A binder for the UPF0102 protein BGO30_09625, from Bacteroidota, has a mixed surface to cover. The site spans a helix and the neighboring strands and loops, where oily and aromatic side chains lie among serines and charged groups. Burying the oily ones is generally favorable, while the polar ones need a partner for the water they give up.

The target sequence: MAYRQERGSRGEREAERFLTDMGLKILERNWRYRHKEVDLIMEGRDSIHFVEVRSLSSPSLLKPYETIGPAKQRNLIYAASAYVSIKGIRKEVSLDIVSVLFENNNTIIEYFQNAFSPKW

The starting design, a helical minibinder of 92 residues: MPSLFEIVSMMLFLLRYAKDDEEMAPLFEKFIKAFLKLDEAVDDDDDDDGDDGEKNEEIERMYRRLFRIIKKMWKAYRRRRKEEEEEEEEEQ

Folding the sequences together gives this model.
Amino acid sequence: MAYRQERGSRGEREAERFLTDMGLKILERNWRYRHKEVDLIMEGRDSIHFVEVRSLSSPSLLKPYETIGPAKQRNLIYAASAYVSIKGIRKEVSLDIVSVLFENNNTIIEYFQNAFSPKW
Amino acid sequence: MPSLFEIVSMMLFLLRYAKDDEEMAPLFEKFIKAFLKLDEAVDDDDDDDGDDGEKNEEIERMYRRLFRIIKKMWKAYRRRRKEEEEEEEEEQ
């Protein structure tokens, strides 16, 4: 229990560092709205990124969006819609996943930009 | 009829046109206002088990308004795409 919770927090810190090194700027950490939570909200030049961070203890054969259930996807979409509405943001939105694998002394990061798409 | 999550997903997709398109921008403002009203109404209903019938009808009206607005936004988007295709053909 304690190790899983610490791995989750560490994963979020590693994800933020990785995204910052790519040029994104932090806007929110663990942003909560009506019992929904977004792990990281980051700002790019022409986009705003709503990021779900996954901390893994072993490699996954599934694509990231296959490991995130429909309820979590809906919550992220709703939270993003609320955030841009409340903050008056008129930039392109990207719903991202960062997978952080802790392996011995290594941290392996995979970034899946725009992992969820509208289905119209 | 699409779900609320499909509607807001479409809004997120269209966000890039919110400032630049003369037809889209006012529709976005209408959508945002209507969405925040619906969001507030749904949140007020969390622990309320009282007069649900009348409240549910109001929420349904708000949902239908969002749907009407998103349809207009989609039409504006499609017109913009057609114009962009014509401009690209001229520039070659």

All the structures and outcomes here were predicted by computation, and none was measured. A script made each mutant from the baseline, meaning the best design so far, and changes were carried forward only when the mutant improved on it.

## L15S and R16Y

When L15S and R16Y entered the binder's first helix, predicted binding weakened sharply. Leu15 had rested against the target's Val84 and Arg90, whereas serine hydrogen-bonded to the backbone of target Lys91. Tyr16 lay against target Lys91 and Glu92 but lacked arginine's salt bridge to Glu92. Either loss could have contributed.

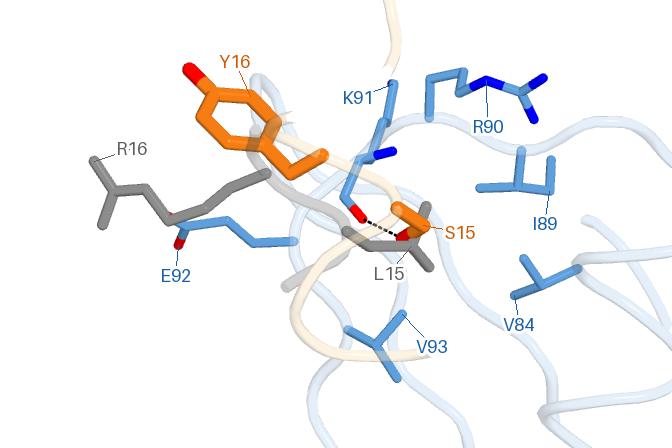
L15S and R16Y near target Val84, Arg90, Lys91 and Glu92, with old side chains gray, new ones orange and target residues blue. In every panel, a dashed line is a polar contact in that particular model; the text follows the consensus of the predictions, so the two can differ.

## L12N and I32K

Against the target, L12N and I32K made for a far worse predicted binder. Leu12, in the first helix, had touched target Ala80, Ser81 and Val93, and Ile32, in the second, had met target Ser85. The mutant could not be placed reliably, perhaps because polar asparagine suits that largely nonpolar patch poorly, though the lysine may share the blame.

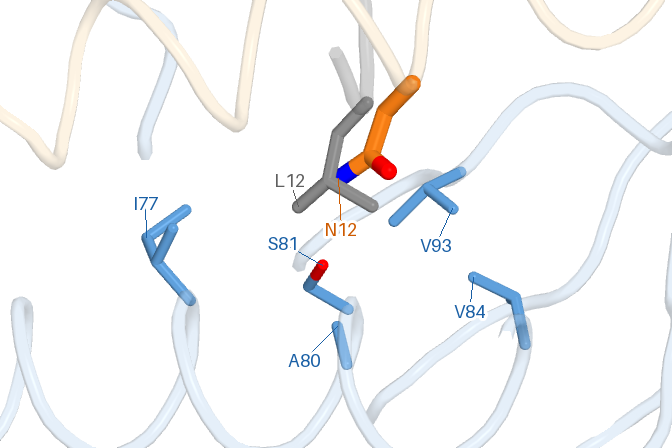
L12N among target Ala80, Ser81, Val84 and Val93.

## F35V and L36N

With F35V and L36N, modelled engagement with the target faded badly. In the binder's second helix, Phe35 had covered target Tyr78, Ser81, Ala82 and Ser85, with Leu36 also against Ser85. No trustworthy complex emerged. A short valine and a polar asparagine probably could not replace that broad hydrophobic face.

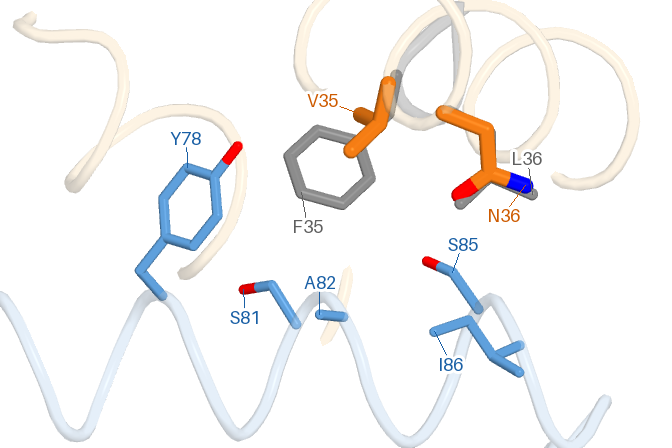
F35V and L36N laid onto the earlier design's pose, by target Tyr78, Ser81, Ala82 and Ser85.

## F13I and F35N

F13I and F35N were flagged for a predicted loss of affinity. Ile13 reached target Pro118 from a first-helix position that had lacked a steady partner. Asn35 traded the ring's packing for hydrogen bonds to target Ser81 and Ser85, and binder Leu12 lost some of its contacts. The new bonds apparently did not make up the difference.

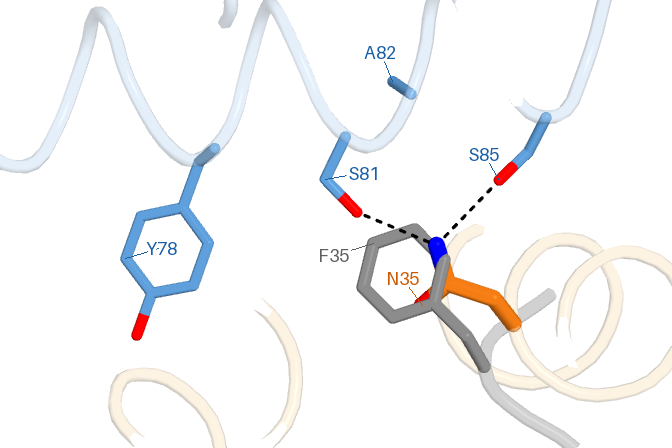
F35N facing target Tyr78, Ser81, Ala82 and Ser85.

## V8H and M10V

The model said V8H and M10V, both in the first helix, weakened the interface. His8 kept valine's contact with target Ser81, hydrogen-bonded to it and reached Tyr78. Val10 touched target Trp120, as methionine had. The contacts alone do not explain the decline, though partly burying a polar histidine may carry a cost.

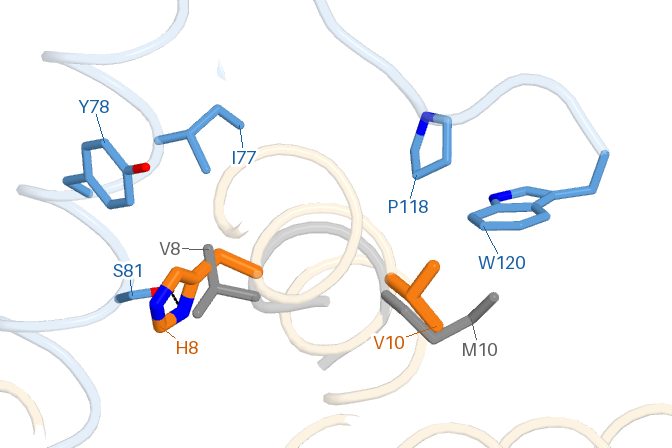
V8H and M10V with target Tyr78, Ser81 and Trp120.

## E6F and M10L

Should the binder carry E6F and M10L, its affinity was expected to fall. Glu6, early in the first helix, had only grazed target Trp120. Phenylalanine settled against it, and Leu10 retained methionine's contact with the same ring. More hydrophobic contact there brought no net benefit, for reasons that remained unclear.

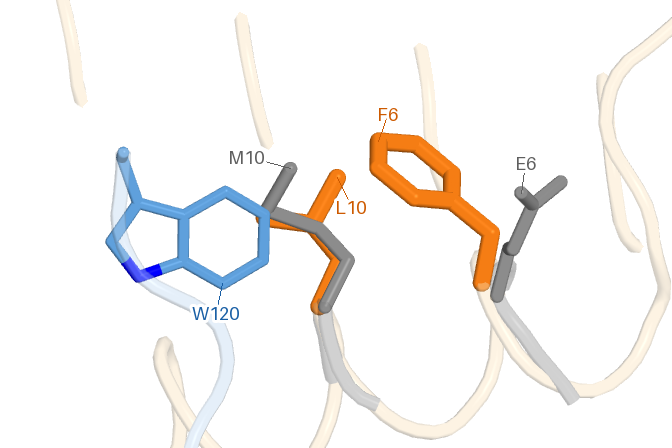
E6F and M10L around target Trp120.

## S9L and A18Y

When S9L and A18Y were introduced, predicted binding improved, and this mutant became the baseline. In the first helix, Ser9 had touched only target Pro118, while leucine also reached Ile77 and Ser117, spanning the target's helix and loop. Tyr18, in a binder loop, met target Arg90 as alanine had. Either larger side chain could have helped by covering more surface.

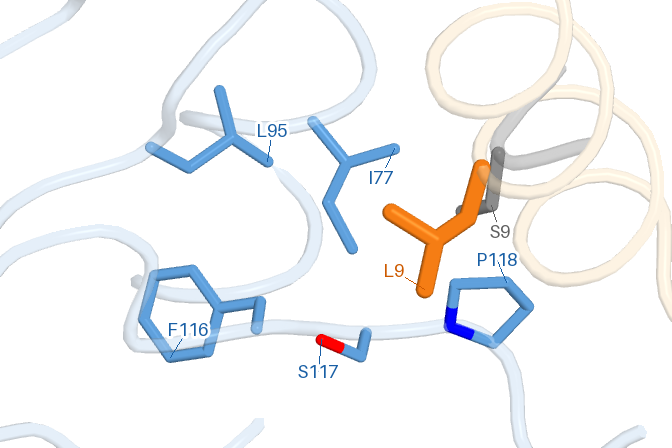
S9L among target Ile77, Phe116, Ser117 and Pro118.

## E29K and D43P

E29K and D43P made for a much poorer binder in the prediction. Both removed salt bridges from the second helix: Glu29 had paired with target Arg90, and Asp43 with target Arg34. Lys29 found no steady partner, and Pro43 merely brushed Arg34. Lysine may also be repelled by arginine, and proline can disrupt a helix.

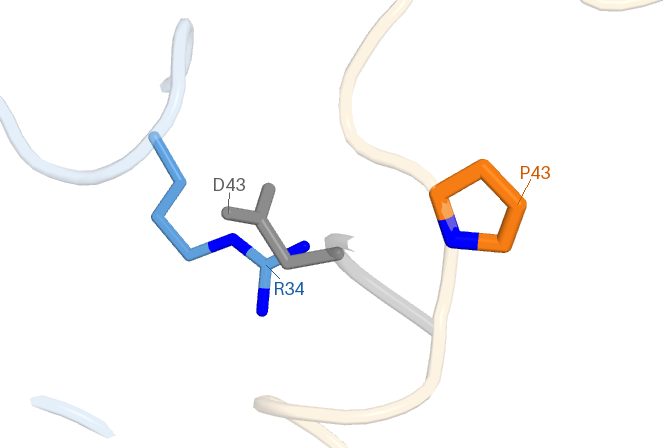
D43P beside target Arg34.

## V8L and L15A

The V8L and L15A mutant's predicted engagement intensified, so both changes joined S9L and A18Y in the baseline. Val8 had been touching target Ile77, and the longer leucine lay against Tyr78 and Ser81 instead. Ala15 gave up leucine's packing against target Val84 and Arg90, but binder Leu12 gained target Val84 and Leu95. A smaller neighbor may have let Leu12 settle in, although neither change was tested alone.

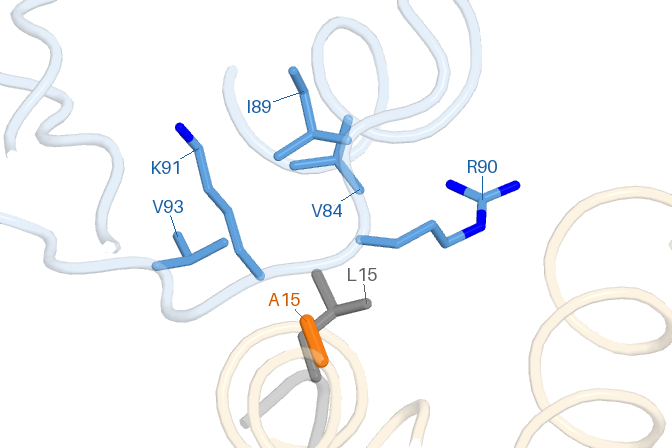
L15A near target Val84, Arg90, Lys91 and Val93.

## M10Y and K30A

M10Y and K30A raised a flag for a large predicted affinity loss. Tyr10 kept methionine's contacts with target Pro118 and Trp120 and added a hydrogen bond to the Lys119 backbone. However, the binder shifted, separating its Leu12 from target Val84 and its Phe35 from target Ser85. Position 30, in the second helix, had no steady target contact before or after.

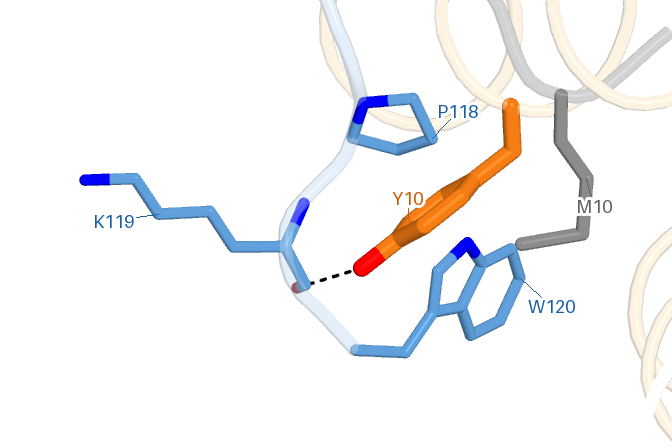
M10Y beside target Pro118, Lys119 and Trp120.

## M10Y and E88G

According to the model, M10Y with E88G left the interface about as strong as the baseline's. Tyr10 again lay against target Pro118 and Trp120, this time hydrogen-bonding to the Trp120 backbone. Position 88, in the third helix, had no lasting target contact either way. Tyrosine could evidently be accommodated, so the previous loss is hard to pin on it alone.

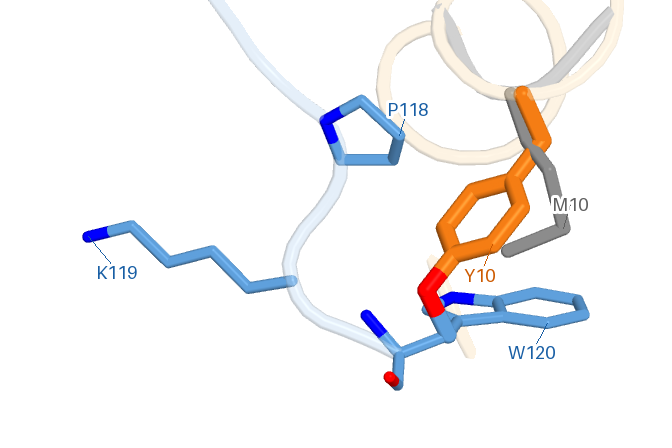
M10Y with target Pro118, Lys119 and Trp120.

## M11F and D48N

With M11F and D48N in the binder, affinity was expected to hold steady. Met11, in the first helix, had touched target Ser81, and phenylalanine added Val84. Meanwhile binder Phe35 lost target Ser85, possibly offsetting the gain. Loop position 48 made no steady contact as either aspartate or asparagine.

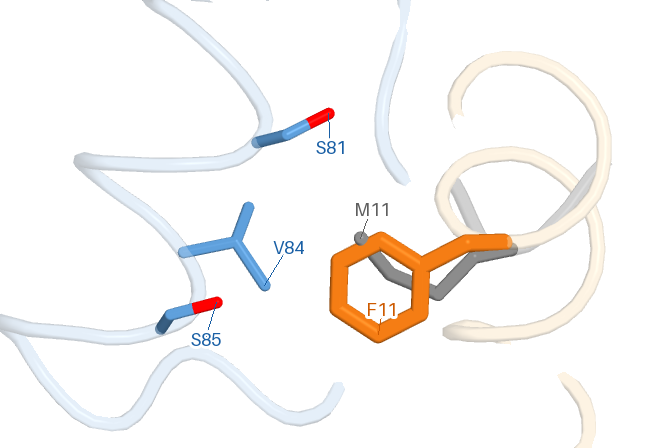
M11F facing target Ser81, Val84 and Ser85.

## F5D and I32A

When F5D and I32A went into the baseline, computed binding weakened. Phe5, in the first helix, had lain against target Arg74 and Tyr78. Aspartate kept only Arg74 and formed no salt bridge despite its opposite charge. Ala32 still touched target Ser85, but binder Phe35 no longer did. Lost hydrophobic surface at either position is a plausible cause.

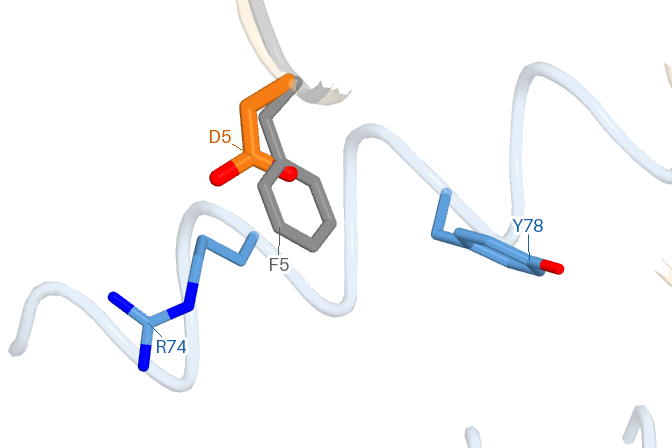
F5D beside target Arg74 and Tyr78.

## M10H and L12E

Against the target, M10H and L12E gave a far weaker modelled binder, with no dependable placement. Met10 had touched target Pro118 and Trp120, while Leu12 had nestled among target Ala80, Val84, Val93 and Leu95. Those nonpolar side chains cannot stabilize a buried charge, making glutamate the likelier culprit, though histidine may have contributed.

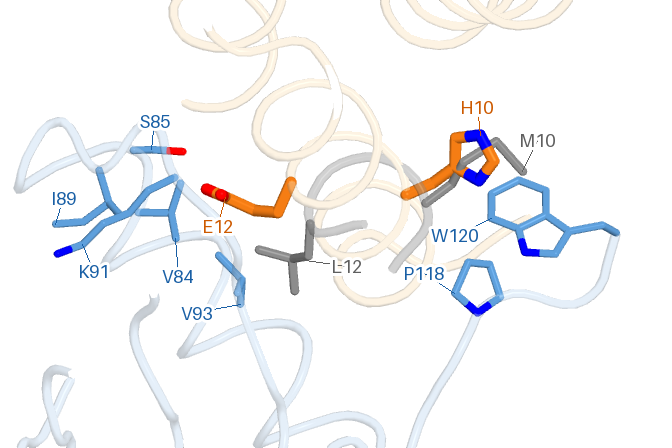
M10H and L12E laid onto the earlier design's pose, near target Val84, Val93, Pro118 and Trp120.

## L9G and R16K

For the L9G and R16K mutant, predicted engagement remained about steady. Leu9 had covered target Ile77, Phe116, Ser117 and Pro118, a region that glycine only skimmed. Lys16 stayed against target Glu92 without arginine's salt bridge. The contacts do not explain why so much could be shed, and the result cautions against crediting Leu9 alone for the earlier gain.

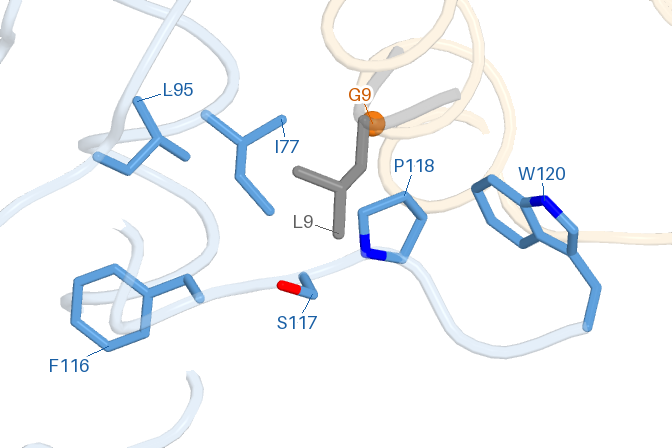
L9G near target Ile77, Phe116, Ser117 and Pro118.

## M10Q and F35A

The flag on M10Q and F35A was a steep drop in predicted affinity. Gln10 kept target Trp120 but lost Pro118. Ala35 touched target Tyr78 and made a backbone hydrogen bond to it, but no longer reached Ser81 or Ser85. The binder shifted, rearranging the contacts of its Phe5 and Leu8, which suggests that the Phe35 ring had helped seat it.

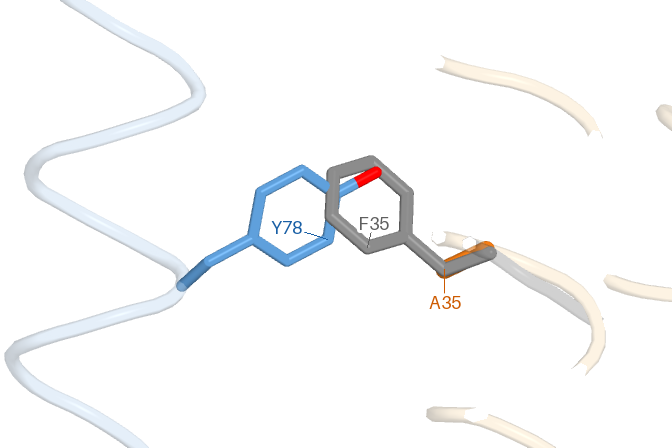
F35A beside target Tyr78, with the old binder laid onto the new pose.

## F5I and E40G

The model said F5I and E40G left the interface's strength essentially intact. Ile5 preserved phenylalanine's contacts with target Arg74 and Tyr78 and added Ile77. Position 40, in the second helix, only grazed target Arg34 in either form. Taken with F5D, this hints that position 5 benefits from hydrophobic bulk without needing a ring.

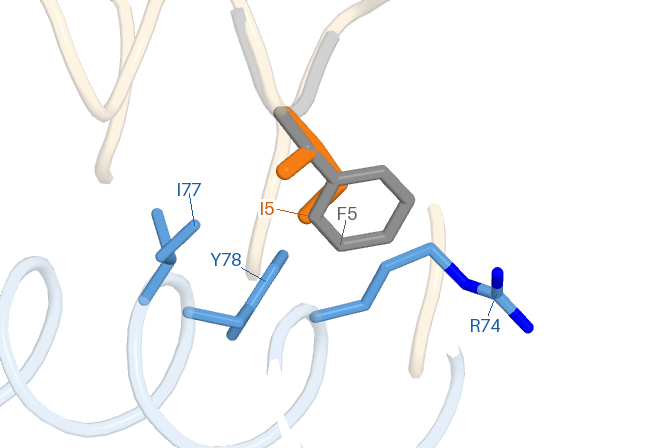
F5I among target Arg74, Ile77 and Tyr78.

## L8F and Y18H

Should the binder carry L8F and Y18H, its affinity was predicted to fall steeply. Leu8 had fitted against target Tyr78 and Ser81, and Tyr18 against target Arg90, but the mutant's position on the target was uncertain. A rigid phenyl ring may have crowded the target's helix, or histidine may have partnered the arginine poorly.

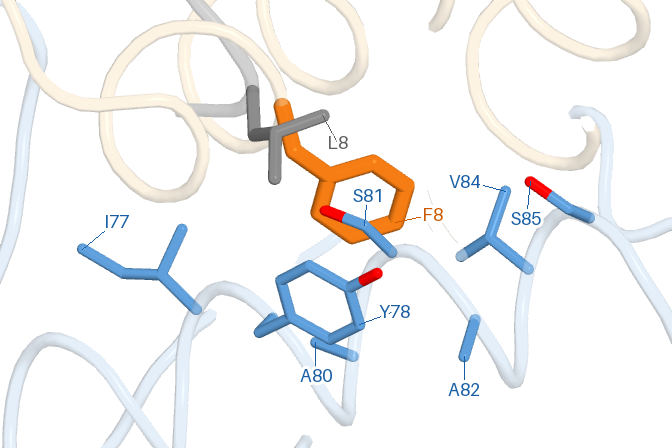
L8F laid onto the earlier design's pose, by target Ile77, Tyr78 and Ser81.

## L8W and R16E

When L8W and R16E were introduced, predicted binding became far weaker, and no reliable arrangement was found. Tryptophan put a still larger ring where Leu8 had met target Tyr78 and Ser81. Glutamate put a negative charge where Arg16 had paired with target Glu92. Crowding and charge repulsion are both reasonable explanations.

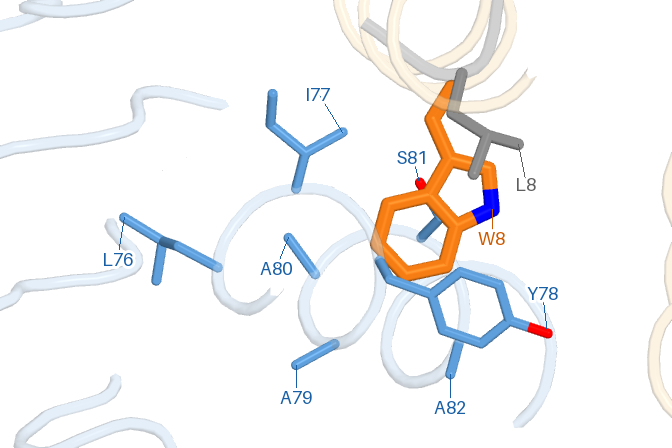
L8W laid onto the earlier design's pose, by target Ile77, Tyr78, Ala80 and Ser81.

## What this target wants

The best design carried V8L, S9L, L15A and A18Y, and its predicted binding was far better than the starting design's.

Its sequence: MPSLFEILLMMLFLARYYKDDEEMAPLFEKFIKAFLKLDEAVDDDDDDDGDDGEKNEEIERMYRRLFRIIKKMWKAYRRRRKEEEEEEEEEQ

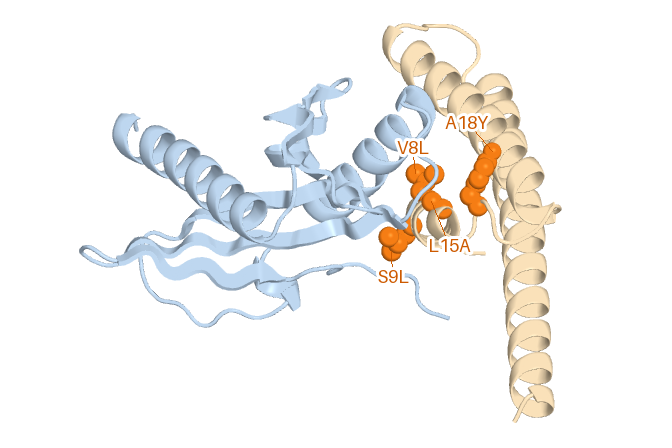
The final complex, with the target pale blue, the binder pale orange and the side chains that differ from the start as orange spheres.

Because changes came in pairs, the lessons for single positions are inferences. The predictions favor a hydrophobic center built on binder Leu12, against target Ala80, Val84, Val93 and Leu95, and binder Phe35, across target Tyr78, Ser81 and Ser85. Every mutant that replaced either fared worse. Binder position 8 appears to suit a medium aliphatic side chain such as leucine, and position 5 a hydrophobic one. Position 15 can be as small as alanine, while positions 9 and 11 seem more forgiving.

Around that center, the predictions favor complementary charges: binder Glu29 for target Arg90, binder Asp39 and Asp43 for target Arg34, and arginine or lysine at binder position 16 for target Glu92. Binder Tyr18 may help by covering Arg90.

They argue against polar residues at binder position 12, smaller ones at 35, rings at 8 and reversed charges at 16 or 29. Near target Trp120, no mutant replacing binder Met10 improved on its baseline. Nor did the predictions reward new hydrogen bonds that came at the expense of the central hydrophobic packing.